# Mutating a nanobody against a bacterial four helix bundle protein

The target is a bacterial four helix bundle protein: MMEIKSFEDLEVWKRAKELAVKIYKLTTTFPKDEIFGTTSQIKRAVLSVPANIAEGFGRYHYLDKAKFYLNARGSLFELKSHLLVAADLKFMDETLTKQLTEDIDQIGIKINNLISATRRRASEQ

The starting nanobody, numbered sequentially along its chain: QVQLQESGGGLVQAGGSLRLSCAASGSIYILLNAGWYRQAPGKEREFVATITRDGSTNYADSVKGRFTISRDNAKNTVYLQMNSLKPEDTAVYYCAVLVLLGGSTSALDVYWGQGTQVTVSS

Here is the predicted structure of the unmutated complex.
Amino acid sequence: MMEIKSFEDLEVWKRAKELAVKIYKLTTTFPKDEIFGTTSQIKRAVLSVPANIAEGFGRYHYLDKAKFYLNARGSLFELKSHLLVAADLKFMDETLTKQLTEDIDQIGIKINNLISATRRRASEQ
Amino acid sequence: QVQLQESGGGLVQAGGSLRLSCAASGSIYILLNAGWYRQAPGKEREFVATITRDGSTNYADSVKGRFTISRDNAKNTVYLQMNSLKPEDTAVYYCAVLVLLGGSTSALDVYWGQGTQVTVSS
């Protein structure tokens, strides 16, 4: 068992970081002439997920922590919306879209678990 | 893990044609998006064309109507048919592929070819 000494030890943060790297690799293959809108928004949203998890981890009060973890979940939903638009724009086929949305949904479950645990800790104080 | 073999480059006179091929091999579960990029000496690498697994294509404005990207999913191979070649098309052409790697986990990664020289003489 690994001790939790940093946000880097959180499984949900590791998964969010891995997704961000996947998304950056994905956008390499998006068309350049429409990239400034769609690609920029996708990159911003996916980076916000692990950033909000890290910021929440650094907050002292559990209610503050939960606020940032909720923001991370919001950014994850924003990312999913952008990816579904990219799929409709034919930047991705059905297979690629399913793989990414499954990854996103799994991370969402982990964020929900983190929020619930954090809210329980807040109510115990 | 994944190797790309590019071929089809060479020297051609202006107005001529070449067909580039990029064959992917190794631990590939699915070859997803693919594309061709080029880099002339002293310039940044630029986008040429991309194709999705289901055949949707996008092209740089400078090559529209002259170049056609295509793929053979059974062979994990991507092609670039280059017609009406101009001296300004002279560059090293690189294949890039987005792949879902084999195994029990879904791993998504991009691989780049070594490049193939295309030279168009006037």

All structures and outcomes here are predictions from a structural model, unverified by measurement.

## 1. S106F

Problem: The backbone of binder S106, in CDR3, hydrogen-bonds to target K22. Does S106F reduce predicted binding relative to the starting design, our reference?

Solution: Yes, it reduces predicted binding, so the reference stays. The variant cannot be placed reliably on the target, leaving the cause unclear.

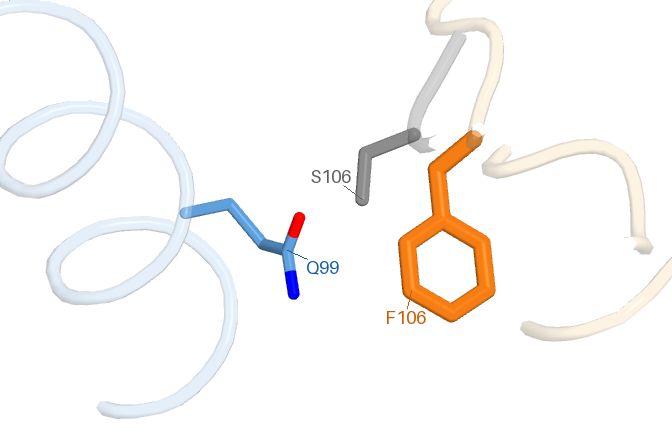
S106F near target Q99, with the old side chain gray, the new one orange and target residues blue. The close-ups each come from a single predicted structure, whose polar contacts are dashed; only those that persist from model to model count as bonds in the text.

## 2. T52D and S106L

Problem: Binder T52, in CDR2, rests against target F91 and M92, while binder S106 bonds to target K22. Does combining T52D and S106L improve predicted binding?

Solution: No, predicted binding declines sharply, and both mutations are dropped. No dependable pose emerges. A charge beside nonpolar residues may be costly, but neither mutation is tested alone.

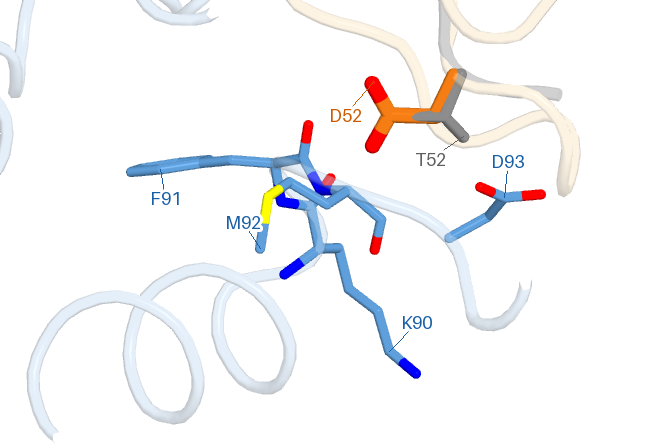
T52D, overlaid on the earlier pose, with target K90, F91, M92 and D93.

## 3. T52M

Problem: T52M lengthens the binder side chain touching target F91 and M92. How is the computed favourability of binding affected?

Solution: Computed favourability goes down steeply, so threonine stays. The pose is uncertain, but methionine may be too long to fit against this target loop.

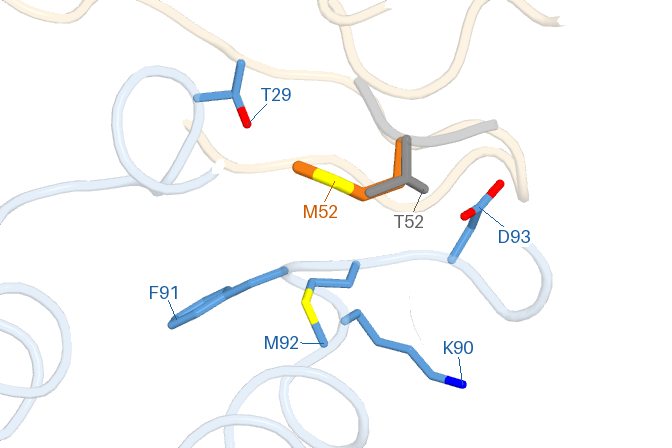
T52M with target T29 and K90 through D93.

## 4. D54F

Problem: Binder D54, in CDR2, lies against target D93. Describe how the D54F variant is expected to bind compared with the reference.

Solution: It is expected to bind far more weakly and is discarded. No reliable structure shows why, though a large ring may suit this polar spot poorly.

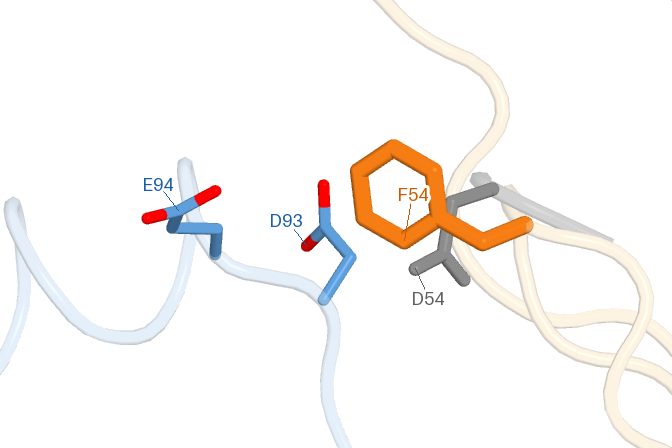
D54F with target D93 and E94.

## 5. N33I

Problem: Binder N33, in CDR1, touches target T29 and hydrogen-bonds to it and to the backbone of target F91. Does N33I make the modelled binder stickier?

Solution: No, it is predicted to be much less sticky, so asparagine stays. The pose is unresolved, but isoleucine's side chain cannot form hydrogen bonds, a likely handicap.

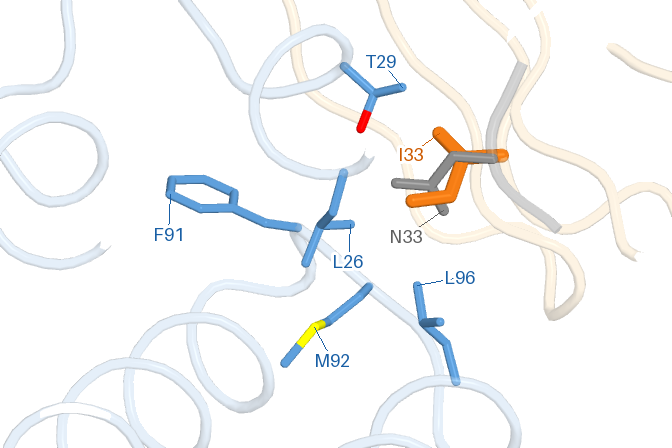
N33I with target L26, T29, F91, M92 and L96.

## 6. T105I

Problem: Binder T105, in CDR3, has no consistent contact with the target. Does T105I reduce predicted binding?

Solution: No, it increases predicted binding, and this variant becomes the reference. I105 nestles against target Q99, L100 and D103, probably burying more of that helix's surface. Other contacts shift: binder V110 gains target T28, for example, while binder L100 leaves target Q99.

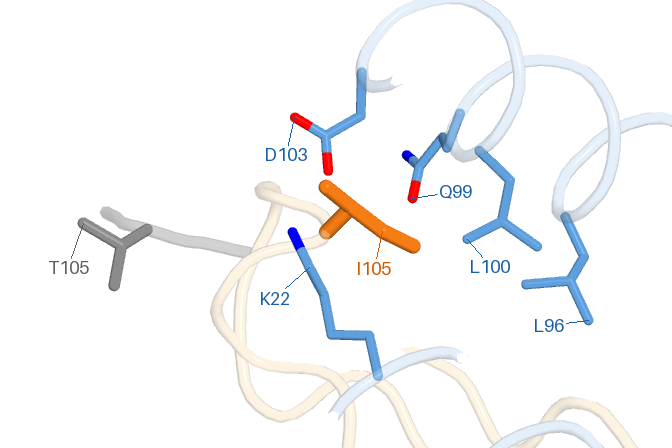
T105I, with the old binder overlaid on the new pose, beside target Q99, L100 and D103.

## 7. N33S

Problem: N33S shortens the binder side chain that bonds to target T29 and F91. Is predicted binding improved over the reference?

Solution: No, predicted binding declines, and the reference stands. Serine touches target T29 but loses the hydrogen bonds, and binder D54 leaves target D93. Although polar, serine is probably too short to bridge the site.

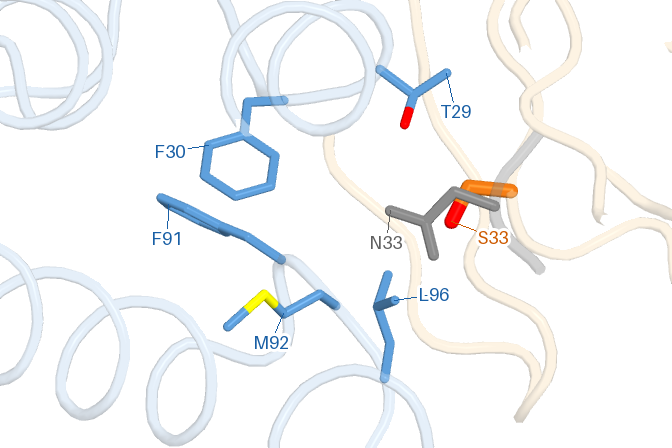
N33S with target T29, F30 and F91.

## 8. V110L

Problem: Binder V110, in CDR3, sits against target K25 and T28. How does V110L affect the computed favourability of binding?

Solution: Computed favourability goes up, and V110L joins T105I in the reference. Leucine keeps the same partners, while binder L32, L98 and L100 regain target T95, L96 and Q99, respectively. Its extra reach may seat the whole interface better.

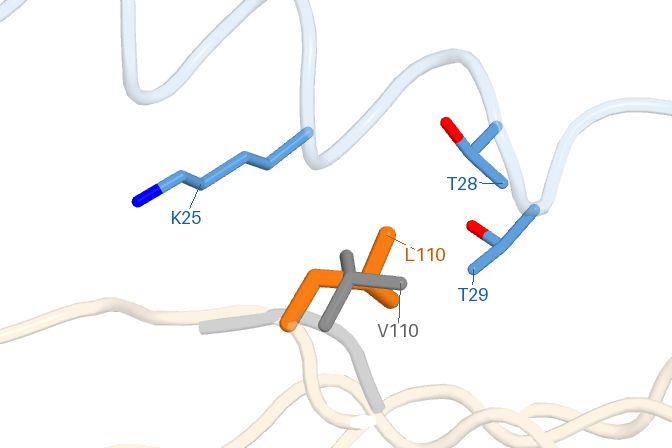
V110L with target K25, T28 and T29.

## 9. S106D

Problem: Binder S106 now only grazes target K22. Describe the expected binding of the S106D variant compared with the reference.

Solution: It is expected to bind about as the reference does, and serine stays. Aspartate forms a salt bridge with target K22 but approaches the target's acidic E18 and D103, so attraction and repulsion may cancel. The contacts regained with V110L also disappear.

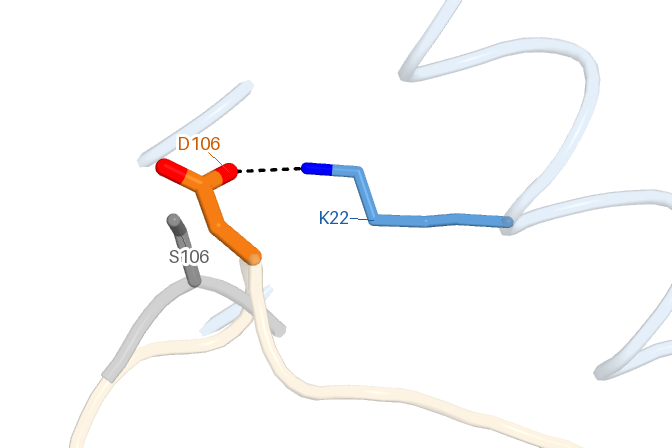
S106D with target K22.

## 10. L110Q

Problem: Binder L110 leans on target K25 and T28. Does L110Q make the modelled binder stickier?

Solution: No, it is predicted to be far less sticky, so leucine stays. Glutamine touches target K25 and hydrogen-bonds to T28, but binder L98 and W112 lose their respective contacts with those residues. The new bond apparently cannot repay the lost nonpolar packing.

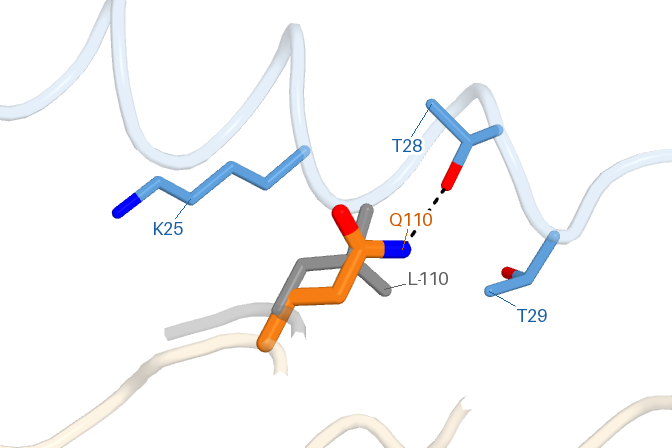
L110Q with target K25, T28 and T29.

## 11. D54Y

Problem: D54Y replaces the binder aspartate touching target D93 with tyrosine. Does it reduce predicted binding?

Solution: Yes, it greatly reduces predicted binding and is dropped. As with phenylalanine, no trustworthy pose results, suggesting that aromatic bulk fits badly here even with a hydroxyl.

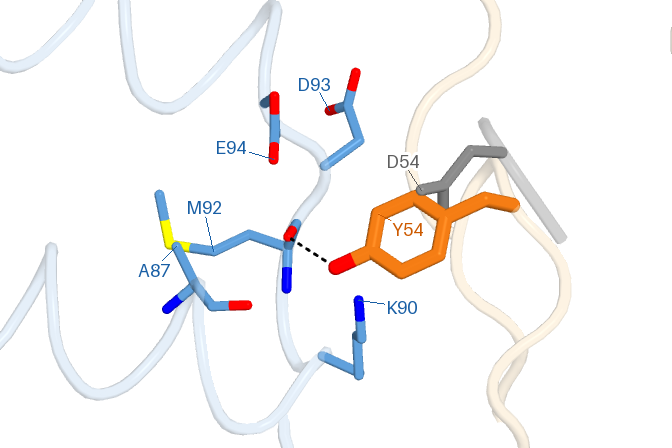
D54Y with target K90, M92, D93 and E94.

## 12. N33T

Problem: N33T puts threonine where the binder's asparagine links target T29 and F91. Does predicted binding improve?

Solution: No, predicted binding declines, leaving the reference unchanged. Threonine touches target T29 without hydrogen bonding, and binder L98 loses target L96. A short hydroxyl side chain seemingly cannot reproduce the amide's geometry.

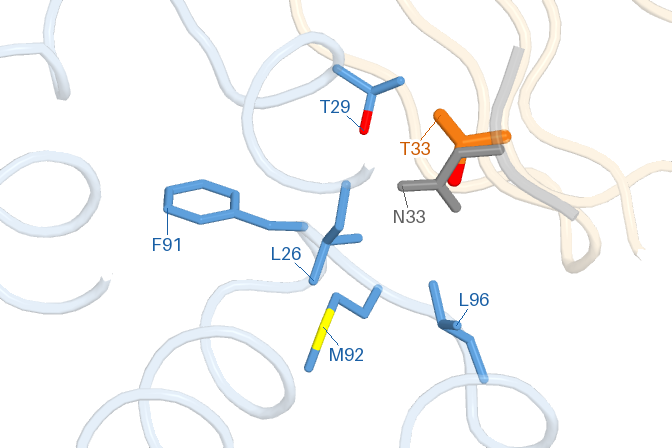
N33T with target L26, T29, F91 and L96.

## 13. N33V

Problem: N33V replaces that same link to target T29 and F91 with a small nonpolar side chain. How is the computed favourability of binding affected?

Solution: Computed favourability goes down, so asparagine remains. Valine touches target T29, and binder F47 gains target F30, but contacts with target T95, L96 and Q99 are lost. Missing hydrogen bonds are the likely weakness shared by all the N33 replacements.

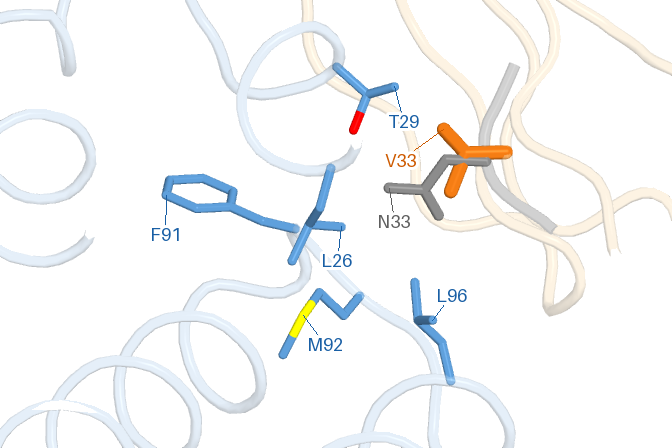
N33V with target L26, T29, F91 and L96.

## 14. T52N

Problem: Binder T52 contacts target F91 and M92. Describe how the T52N variant is expected to bind compared with the reference.

Solution: It is expected to bind much more weakly and is set aside. Asparagine trades that packing for a hydrogen bond to the target K90 backbone. Binder R53 gains a bond to target T95, while binder L32 and L98 lose target T95 and L96. Threonine's compact fit probably matters more than the added bonds.

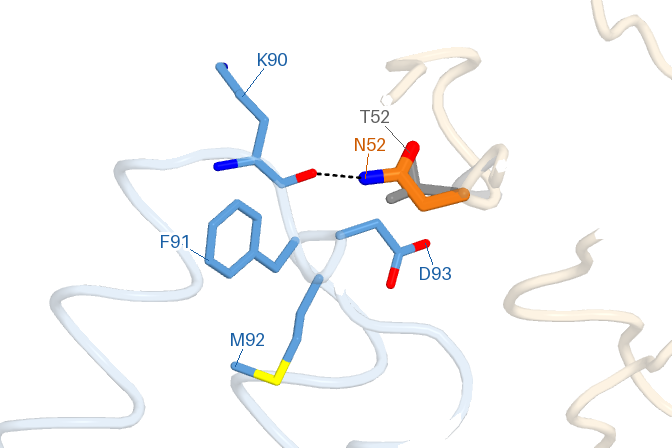
T52N with target K90, F91, M92 and D93.

## 15. S56L

Problem: Binder S56, in CDR2, just brushes target K90. Does S56L make the modelled binder stickier?

Solution: No, it is predicted to be much less sticky, so serine stays. Leucine presses against target K90, but binder T52 loses target M92 and binder D54 loses target D93. The added bulk may pry CDR2 away from the target loop.

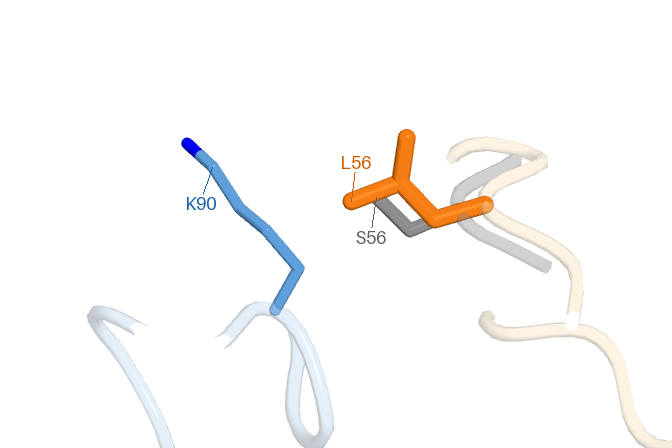
S56L with target K90.

## 16. L32Y and L98F

Problem: Binder L32, in CDR1, touches target T95 and L96, while binder L98, in CDR3, touches target K25, L26 and L96. Does combining L32Y and L98F reduce predicted binding?

Solution: No, it increases predicted binding, and both mutations enter the reference. Each ring keeps its leucine's partners, although binder L100 loses target Q99. The larger side chains may fill the space along the target helices better, but neither can be credited separately.

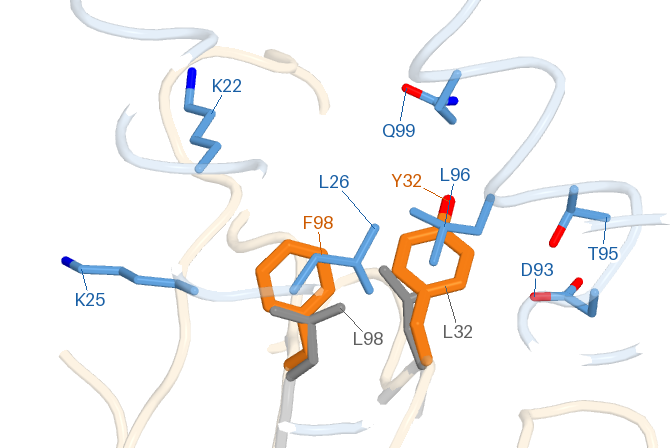
L32Y and L98F with target K25, L26, T95 and L96.

## 17. D54N and S106D

Problem: Binder D54 contacts target D93, and binder S106 skims target K22. Does pairing D54N with S106D improve predicted binding?

Solution: No, predicted binding is on a par, and neither mutation is kept. N54 still touches target D93, while D106 sits near target E18, a like charge, with no salt bridge. Both mutations may be neutral, or relief of one repulsion may offset another.

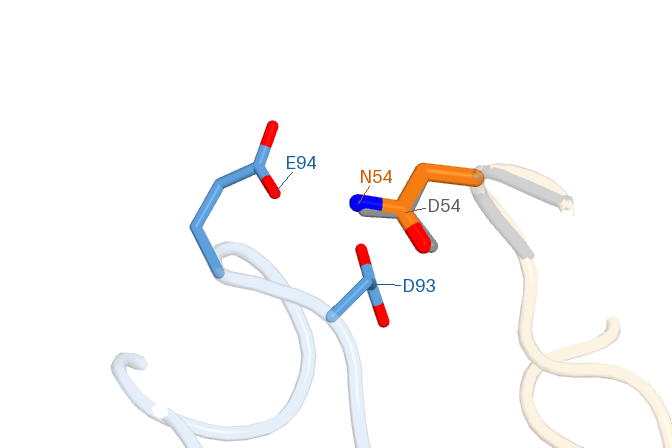
D54N with target D93 and E94.

## 18. L110Q

Problem: With Y32 and F98 in the binder, its L110 still contacts target K25 and T28. How does L110Q affect the computed favourability of binding here?

Solution: Computed favourability goes down, though less steeply than before, and leucine stays. Glutamine again touches target K25 and bonds to T28, while binder framework residues Y37 and W112 lose their packing against T28. Leucine probably supports this nonpolar cluster better.

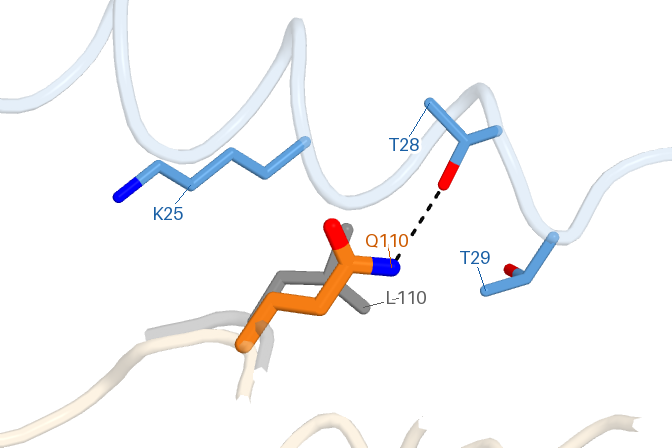
L110Q beside target K25, T28 and T29.

## What the predictions favor

The best design carries L32Y, L98F, T105I and V110L, and is predicted to bind far better than the start: QVQLQESGGGLVQAGGSLRLSCAASGSIYILYNAGWYRQAPGKEREFVATITRDGSTNYADSVKGRFTISRDNAKNTVYLQMNSLKPEDTAVYYCAVFVLLGGSISALDLYWGQGTQVTVSS

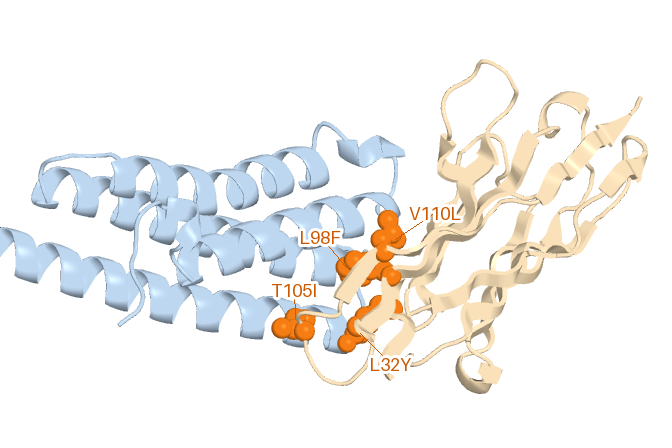
The final complex, with the target pale blue, the binder pale orange and the mutated side chains as orange spheres.

Along the target helices, the predictions favor nonpolar packing: binder isoleucine 105 against target Q99 and D103, and binder leucine 110 against target K25 and T28. They also favor the binder's aromatic Y32 and F98, tested only together, around target L96. The salt bridge from binder D109 to target K25 and the contacts of binder Y37 and W112 with target T28 accompany these, though no variant tests them.

Toward the target loop from K90 to D93, the predictions favor compact polar residues on the binder: asparagine at 33 to bridge target T29 and F91, threonine at 52, aspartate or perhaps asparagine at 54, and serine at 56.

They argue against replacing binder N33 or T52, adding bulk at 54, 56 or 106, or putting glutamine at 110. A new hydrogen bond or salt bridge brings no predicted gain in these variants when it comes at the cost of neighbouring packing.